# Reshaping a Minibinder Interface, One Trial at a Time

The target is a SET domain-containing protein-lysine N-methyltransferase from Candidatus Aenigmatarchaeota archaeon.

Target sequence: MIFAKLKVRNAAGNQKGVFAAENIENGKKMLDFPGKIVPEEKSNPLDLQISKNTVIRASSKNQIDNFLNHSCDPTACVKKKGEVFYLISIKNIKKGDEITFDYDTTDYDNKEFEFSCSCKSLKCRKMIRGFKYLDARQKKKLSRYLIPYLKRIFENQKK

Starting minibinder sequence: MQPNVDFSEEIVTLEELEAVIEEYRNKDGILKREDLENGTIKYDYYKDGKLVERLVVKKDGENYVLLHLLFN

Folding the sequences together gives this model.
Amino acid sequence: MIFAKLKVRNAAGNQKGVFAAENIENGKKMLDFPGKIVPEEKSNPLDLQISKNTVIRASSKNQIDNFLNHSCDPTACVKKKGEVFYLISIKNIKKGDEITFDYDTTDYDNKEFEFSCSCKSLKCRKMIRGFKYLDARQKKKLSRYLIPYLKRIFENQKK
Amino acid sequence: MQPNVDFSEEIVTLEELEAVIEEYRNKDGILKREDLENGTIKYDYYKDGKLVERLVVKKDGENYVLLHLLFN
Repeated sequence: MIFAKLKVRNAAGNQKGVFAAENIENGKKMLDFPGKIVPEEKSNPLDLQISKNTVIRASSKNQIDNFLNHSCDPTACVKKKGEVFYLISIKNIKKGDEITFDYDTTDYDNKEFEFSCSCKSLKCRKMIRGFKYLDARQKKKLSRYLIPYLKRIFENQKK
Repeated sequence: MQPNVDFSEEIVTLEELEAVIEEYRNKDGILKREDLENGTIKYDYYKDGKLVERLVVKKDGENYVLLHLLFN
């Protein structure tokens, strides 16, 4: 389901992105992630990881969440409320701004789909490989936005 | 997860997989293989120092899932 006015359009070159079609206040639901549960070992590049062993696969290739890009300085995060995962704004978003989240707040080990990031953040990590490959300082910075299974891993790693 | 990548997915036999990999070895670019901890094999194909294609190979019973990613 989509809970805000959003639009898919070209971001840079032919790369698509999800953009706000209205102003969106901090802390608002924007969409959920409809689809089927697939074992993580069978994942494809567009699947959303929700546990060490499972991903959500979108119902179609044109589902809007498949166009969400990564940023190291994102506008949103993924949160679980009840049994449902939502994309939630983490700052005030102006109409026309891109909706992004940090992929390392959901992916554990993303070496098979790792990529170079050129976001404008001063703290850009350059290579996006999954939570597993973050150092302790990076993990702490992301800790408040971690999907629940990664939050549990993070807390256990602290002892 | 990989942003906005064009990809295809197919089930292939070992023989079919070996033929695909050999095609890339015969191209002008450089194919790099990395065996990942979960048994997945990643092949990165570079042309003029730029990563242009990726093959991700995952065992599927006696066959393999071959994901072919195309980068801009």

Every structure and every ranking below is the output of computational prediction, and none of it has been tested at the bench.

## Trial 1: M1->G

The first mutation replaces M1, in the loop that opens the binder, with glycine. The variant ranks far lower than the starting design, which remains the current lead.

In the lead, M1 lies against L48, F101 and Y103 of the target, while its backbone hydrogen-bonds to target D107 and N110. With glycine there, the prediction no longer settles on a dependable placement for the binder, so no new contacts can be read. A likely reason is that glycine has no side chain to fill the greasy, partly aromatic patch that methionine covers.

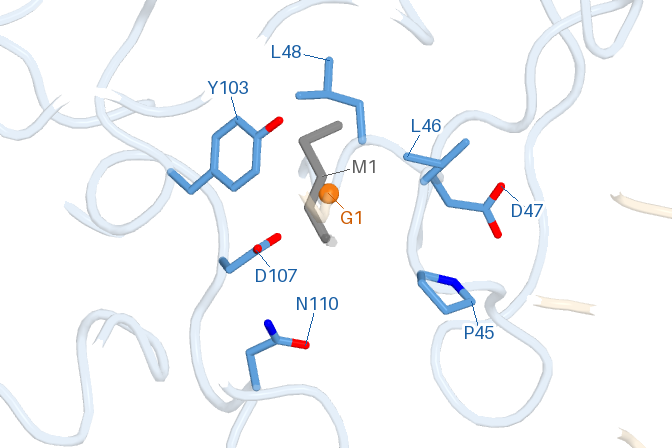
Close-up of M1->G, with the old side chain in gray, the new one in orange and target residues P45, L46, D47, L48, Y103, D107 and N110 in blue. Dashes in these pictures mark polar contacts in a single prediction; a bond that most other predictions lack is treated as absent in the text.

## Trial 2: R54->N

R54 sits on the binder's strand 4, and here it becomes asparagine. Predicted affinity decreases sharply, and the starting design stays in the lead.

The arginine side chain hydrogen-bonds to the backbone of target E112 and E114, two acidic residues on the same loop. Asparagine is polar too, but it is shorter and carries no charge. The model finds no trustworthy arrangement for this variant either. The loss of arginine's reach and positive charge beside two acids probably matters here.

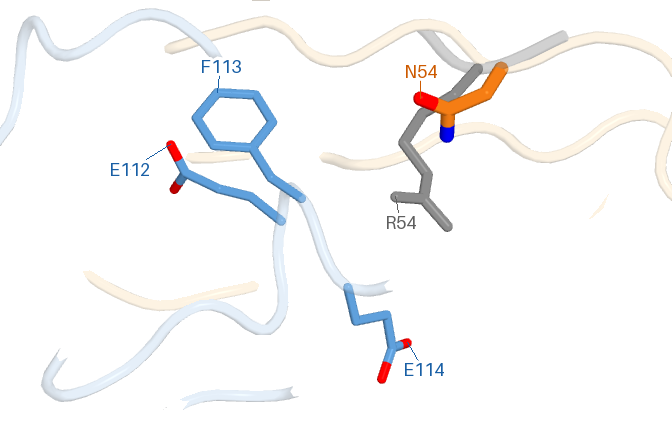
Close-up of R54->N, with the variant laid onto the earlier design's pose, beside target residues E112, F113 and E114.

## Trial 3: N38->S

This mutation swaps N38, in a binder loop, for the smaller serine. The variant ranks higher and becomes the current lead.

The contacts at the site do not account for the gain. N38 is only marginally in touch with target E112, and S38 has no lasting contact with the target at all. Elsewhere, binder Q2 now also rests on target F113, and binder K42 is no longer listed close to the like-charged target K111. Both shifts look favorable, but nothing shows that they cause the improvement.

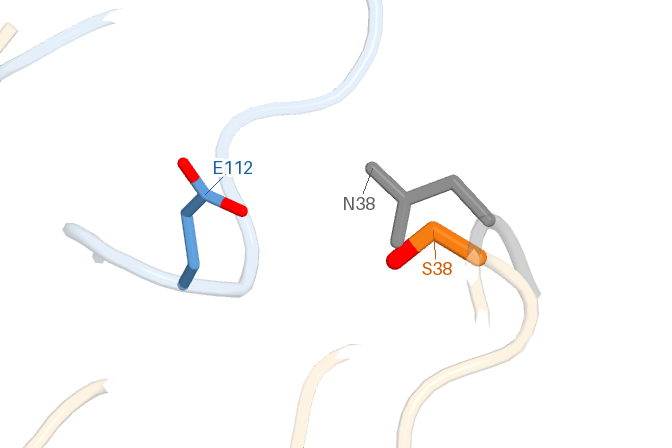
Close-up of N38->S, with target residue E112.

## Trial 4: M1->Y

Position 1 changes again, this time from methionine to tyrosine, which is large and aromatic. The result ranks far lower than the current lead, so M1 is kept.

Y1 does not take over the contacts of M1. It leaves target L48, F101 and Y103, loses the backbone hydrogen bonds to target D107 and N110, and rests on target N69 instead. Its neighbors suffer as well: binder Q2 loses its backbone pairing with target P45 and its contact with F113, and binder P3 comes away from target Y103. The bulky, rigid ring may simply fit poorly where the slimmer, flexible methionine lies.

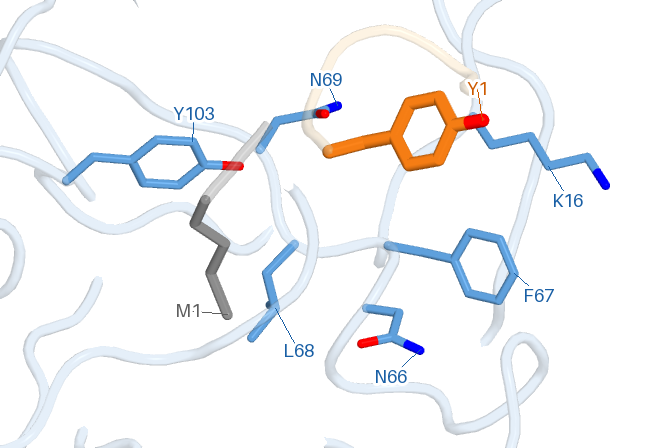
Close-up of M1->Y, with the old binder laid onto the new pose, beside target residues K16, N66, F67, L68, N69 and Y103.

## Trial 5: F7->L

F7, on the binder's strand 1, becomes leucine, trading an aromatic side chain for a smaller greasy one. Predicted affinity decreases by a large margin, and the lead does not change.

In the lead, F7 lies across target N44, P45, L46 and K61, and its backbone hydrogen-bonds to K61. L7 still touches N44 and P45 but loses both L46 and K61. Farther off, binder M1 also loses its contact with target L48. Leucine is hydrophobic enough for this site, so the missing size and aromatic ring are the likelier problem.

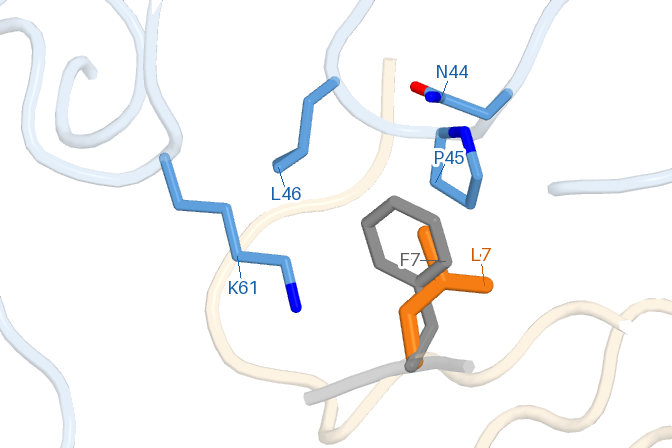
Close-up of F7->L, with target residues N44, P45, L46 and K61.

## Trial 6: F7->S/R54->A

Two mutations arrive together: F7 on strand 1 becomes serine, and R54 on strand 4 becomes alanine. The pair ranks far lower, and the current lead holds its place.

Serine is small and polar where phenylalanine covers target N44, P45, L46 and K61. Alanine can neither carry a charge nor make the side-chain hydrogen bonds that R54 forms with the backbone of target E112 and E114. The predicted binding arrangement becomes unreliable. This trial cannot divide the blame, although F7->L and R54->N each did great harm alone.

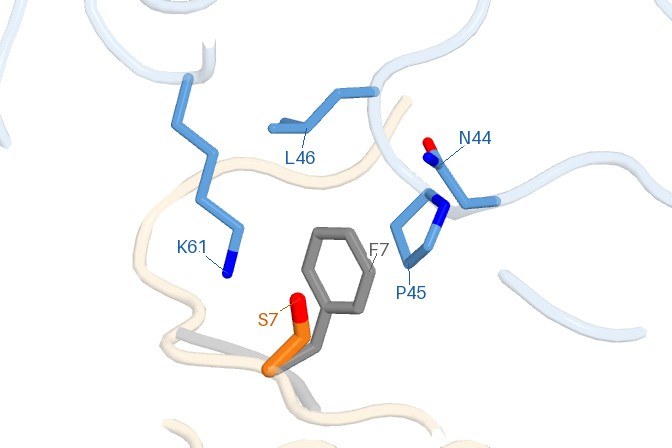
Close-up of F7->S, with the variant laid onto the earlier design's pose, beside target residues N44, P45, L46 and K61.

## Trial 7: Q2->L

Q2, in the opening loop, gives way to leucine, so a polar side chain becomes a greasy one of similar size. Predicted affinity increases, and this variant is the new current lead.

The contacts at position 2 stay the same: backbone pairing with target P45, and packing against target F113 and F115. What changes is the character of the side chain, and a nonpolar leucine probably suits two aromatic neighbors better than glutamine does. Other changes are mixed. Binder N4 gains a hydrogen bond to target Q15, while F7 loses its backbone hydrogen bond to target K61 and V56 loses touch with target F113.

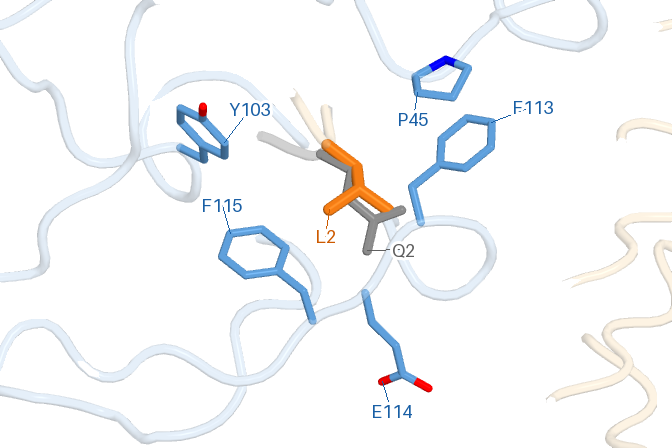
Close-up of Q2->L, with target residues P45, Y103, F113, E114 and F115.

## Trial 8: F7->R/V56->I

This trial puts arginine at F7 on strand 1 and isoleucine at V56 on strand 4. The double mutant ranks far lower, leaving the lead as it was.

R7 keeps only target N44 and gives up P45, L46 and K61. I56 still lies against target E112, just as V56 did. M1 shifts too, losing target F101 and its backbone hydrogen bonds to D107 and N110. The likelier culprit is R7, since a positive charge is a poor replacement for an aromatic ring on this surface and sits near the positive target K61. The two mutations were not separated, however.

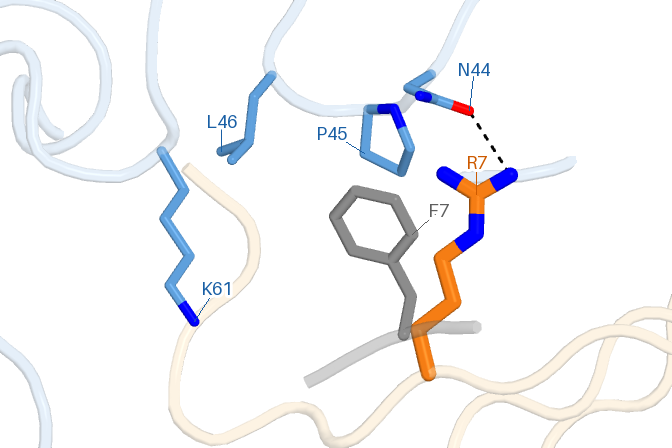
Close-up of F7->R, with target residues N44, P45, L46 and K61.

## Trial 9: L36->R

L36, on strand 2, is replaced by arginine. The variant ranks far lower than the current lead and is set aside.

On paper, the new contacts look generous. Where L36 rests on target K111 and E112, R36 forms salt bridges with target D109 and E112, hydrogen-bonds to target Y133 and still touches K111. The cost appears next door, where binder E37 loses its salt bridge with target K132. One plausible reading is that the new charge pairs do not repay the loss of a greasy contact and of that neighboring salt bridge.

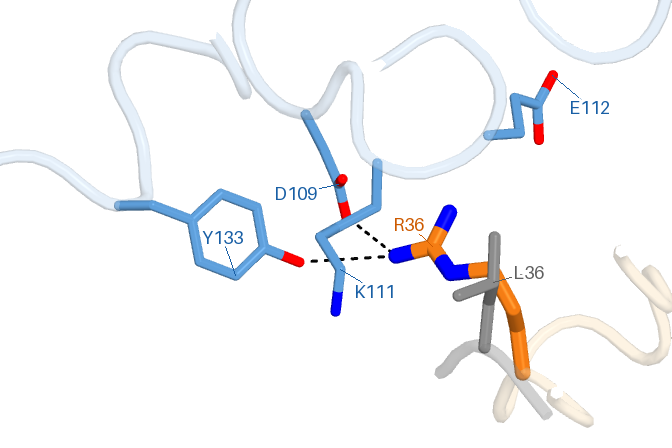
Close-up of L36->R, with target residues D109, K111, E112 and Y133.

## Trial 10: E34->D/L67->T

E34 on strand 2 is shortened to aspartate, while L67 on strand 5 becomes the smaller, more polar threonine. Together they rank lower, and the lead is unchanged.

D34 keeps the salt bridge with target K111 and is no longer listed near the like-charged target E114. T67, by contrast, loses the contact that L67 makes with target F113. That makes the loss of greasy surface beside an aromatic residue the more natural suspect, but with both mutations present the drop cannot be assigned to either.

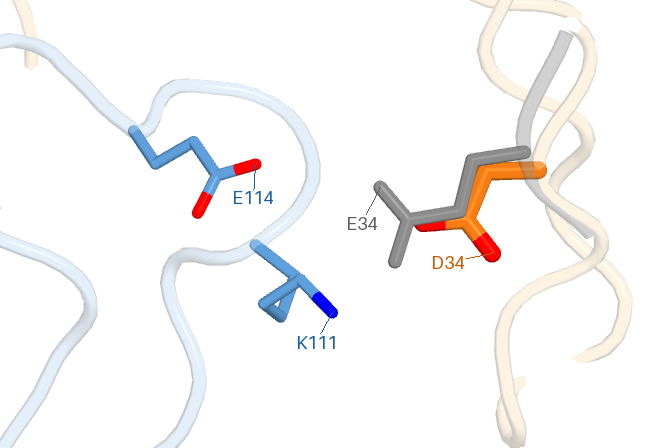
Close-up of E34->D, with target residues K111 and E114.

## Trial 11: T40->S

On strand 3, T40 becomes serine, which keeps the hydroxyl group and loses a methyl. The variant ranks about level with the current lead, so the lead is retained.

T40 is barely in contact with target E112. S40 gains a hydrogen bond to E112 and sits against it, while binder N4 loses its hydrogen bond to target Q15. The swap is chemically gentle, which fits a result this flat, and the extra hydrogen bond brings no visible benefit.

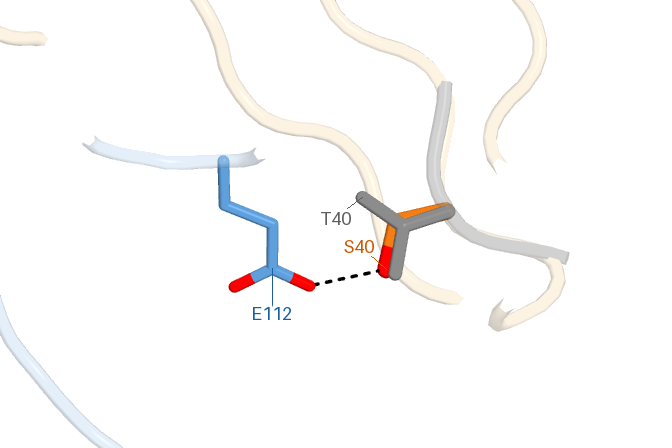
Close-up of T40->S, with target residue E112.

## Trial 12: K58->R/L69->I

Both mutations are conservative: K58 on strand 4 becomes arginine, and L69 on strand 5 becomes isoleucine. The pair ranks higher and takes over as the current lead.

R58 keeps the salt bridge with target E112, and its side-chain hydrogen bond moves from the backbone of target E41 to that of S43. I69 holds the same contacts as L69, with target P45 and F113. Around them, L2 now packs against target P45, and T40 gains a hydrogen bond to target E112. Arginine preserves the positive charge beside an acid, and isoleucine preserves the greasy contact, but the trial does not show which of them brings the gain.

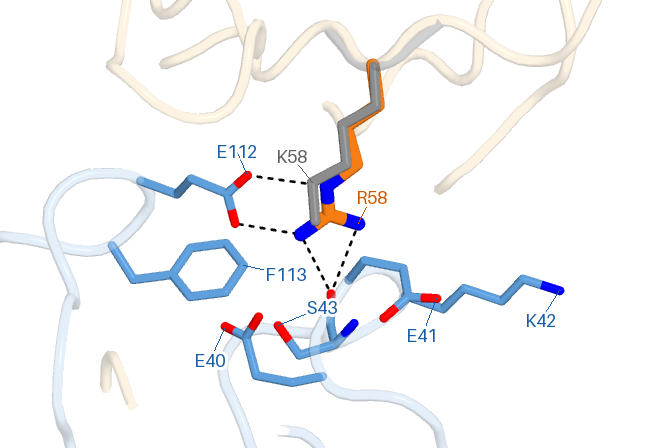
Close-up of K58->R, with target residues E40, E41, K42, S43, E112 and F113.

## Trial 13: M1->K/V65->T

Position 1 is now lysine, and V65 on strand 5 becomes threonine. Predicted affinity is essentially unchanged, and the current lead stays.

K1 builds a different set of contacts. It forms salt bridges with target E40 and D107, pairs through its backbone with P45, hydrogen-bonds to Q49 and reaches S43, N110 and F113. In exchange, it gives up target L48, F101 and Y103. Position 65 touches nothing on the target before or after. Lysine's charge suits the nearby acids, which may offset the lost greasy contacts. T40 also loses its contacts with target E112.

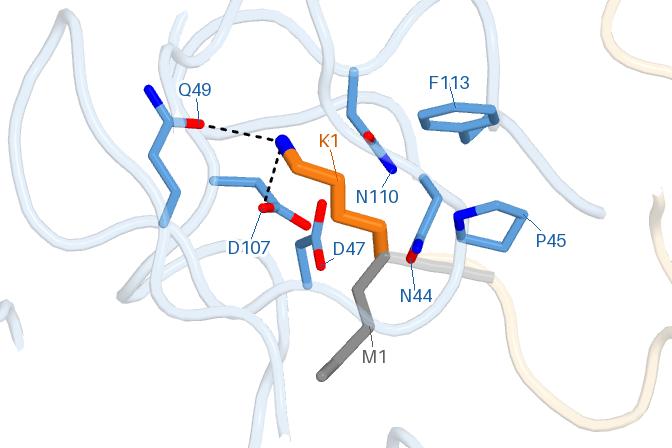
Close-up of M1->K, with target residues N44, P45, D47, Q49, D107, N110 and F113.

## Trial 14: M1->K/E62->D

The same lysine at position 1 returns, now beside E62->D, a shortening of an acidic side chain in a binder loop. Once more the variant ranks about level, and the lead is not replaced.

K1 makes the same contacts as in the previous trial, including the salt bridges with target E40 and D107, and T40 again lets go of target E112. Neither E62 nor D62 has a steady contact with the target. With two different partners, then, M1->K comes out near neutral, though it is never tried alone.

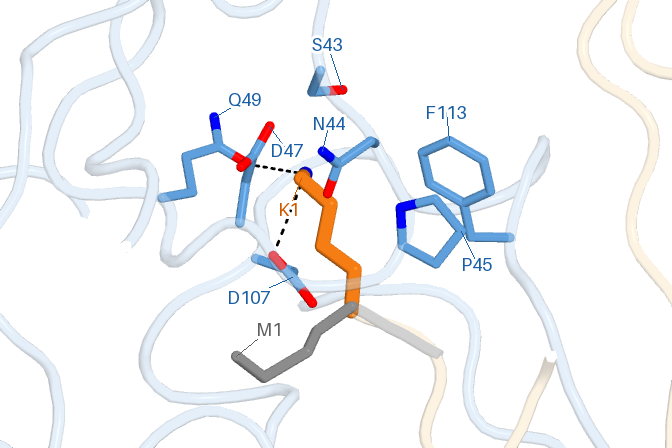
Close-up of M1->K, with target residues S43, N44, P45, D47, Q49, D107 and F113.

## Trial 15: I21->V

I21 lies on the binder's helix 1, and valine trims it slightly. The two designs rank about the same, so the current lead carries on.

Neither side chain touches the target, and no interface contact changes. A small step between two greasy residues away from the interface would be expected to matter little.

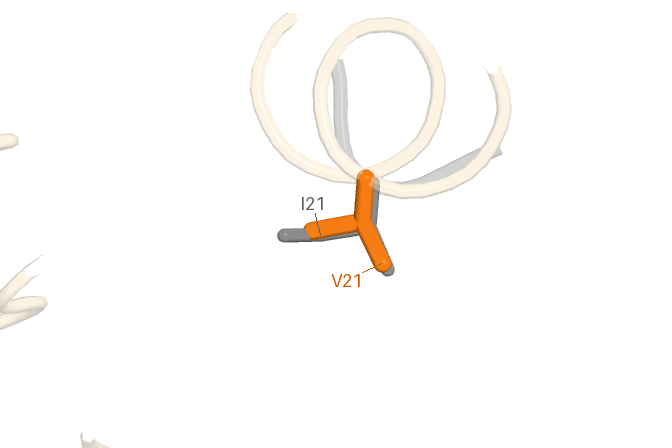
Close-up of I21->V, where no target residue is close enough to be drawn.

## Trial 16: L36->D

L36 on strand 2 is tested again, this time as aspartate. The variant ranks lower, and leucine stays in the lead.

L36 rests on target K111 and E112. D36 loses both contacts and places its negative charge near that of target E112. Like arginine before it, aspartate puts a charge where a greasy side chain had been, and repulsion from E112 may add to the cost.

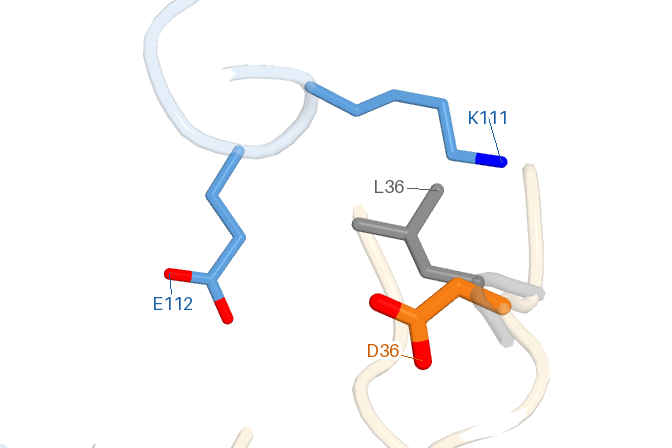
Close-up of L36->D, with target residues K111 and E112.

## Trial 17: K42->L

K42, on strand 3, becomes leucine, exchanging a positive charge for a greasy side chain. Predicted affinity decreases, and the current lead is kept.

The K42 side chain hydrogen-bonds to the backbone of target K111, forms a salt bridge with target E114 and lies against E112. L42 keeps only the contact with E112. Leucine cannot form a salt bridge or a side-chain hydrogen bond, which probably explains the drop, even though K42 also sits near the like-charged K111.

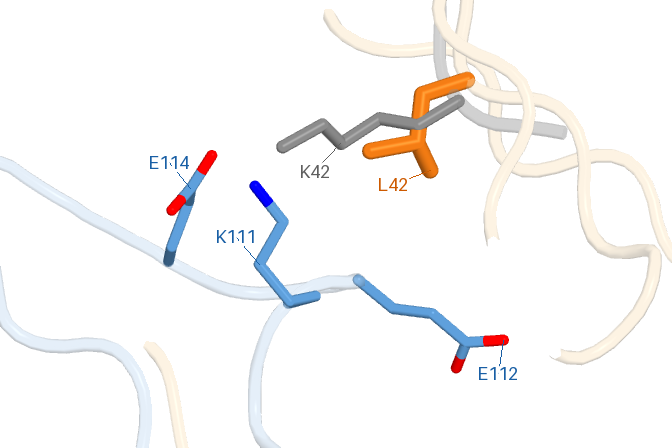
Close-up of K42->L, with target residues K111, E112 and E114.

## The best design

The best design is the one that came out of the K58->R/L69->I trial. It carries four mutations relative to the start, Q2->L, N38->S, K58->R and L69->I, and it ranks far higher than the starting design.

Final minibinder sequence: MLPNVDFSEEIVTLEELEAVIEEYRNKDGILKREDLESGTIKYDYYKDGKLVERLVVRKDGENYVLLHILFN

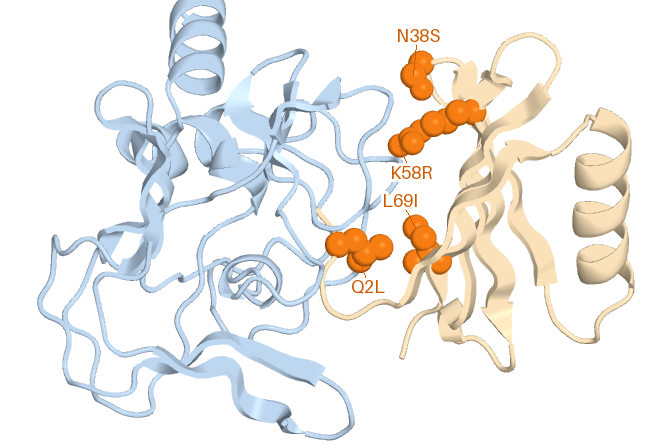
The whole final complex, with the target in pale blue, the binder in pale orange and the side chains that differ from the start as orange spheres.

## What this target wants from a binder

The predictions favor a binder that meets the target in two ways: with greasy side chains over its hydrophobic and aromatic residues, and with positive ones along its acidic loop.

Position 7 asks for a large aromatic side chain. Phenylalanine covers target N44, P45, L46 and K61, and leucine alone ranks far lower. Serine and arginine also do badly there, though each came with a second mutation. Position 2 favors a greasy residue beside target F113 and F115. Position 1 is selective: methionine works, glycine and tyrosine do not, and lysine holds level in two paired trials.

Near target E112 and E114, the binder does best with positive side chains. R54 should stay, since asparagine alone is very costly, and K42 is better than leucine. At position 58 both lysine and arginine keep the salt bridge with E112. Arginine belongs to an improved pair, but its own share is unknown.

Position 36 favors leucine, and neither charge is a good substitute, even when arginine gains salt bridges. On strand 5, greasy residues at 67 and 69 fit well against target F113. The evidence is softer there, because both positions changed only alongside others.

What to avoid, then, is shrinking or charging the greasy contacts, and removing positive charge beside the acidic loop. Counting new contacts is not enough, as L36->R shows. Some gains, such as N38->S, remain unexplained by contacts, and all of these preferences await experimental testing.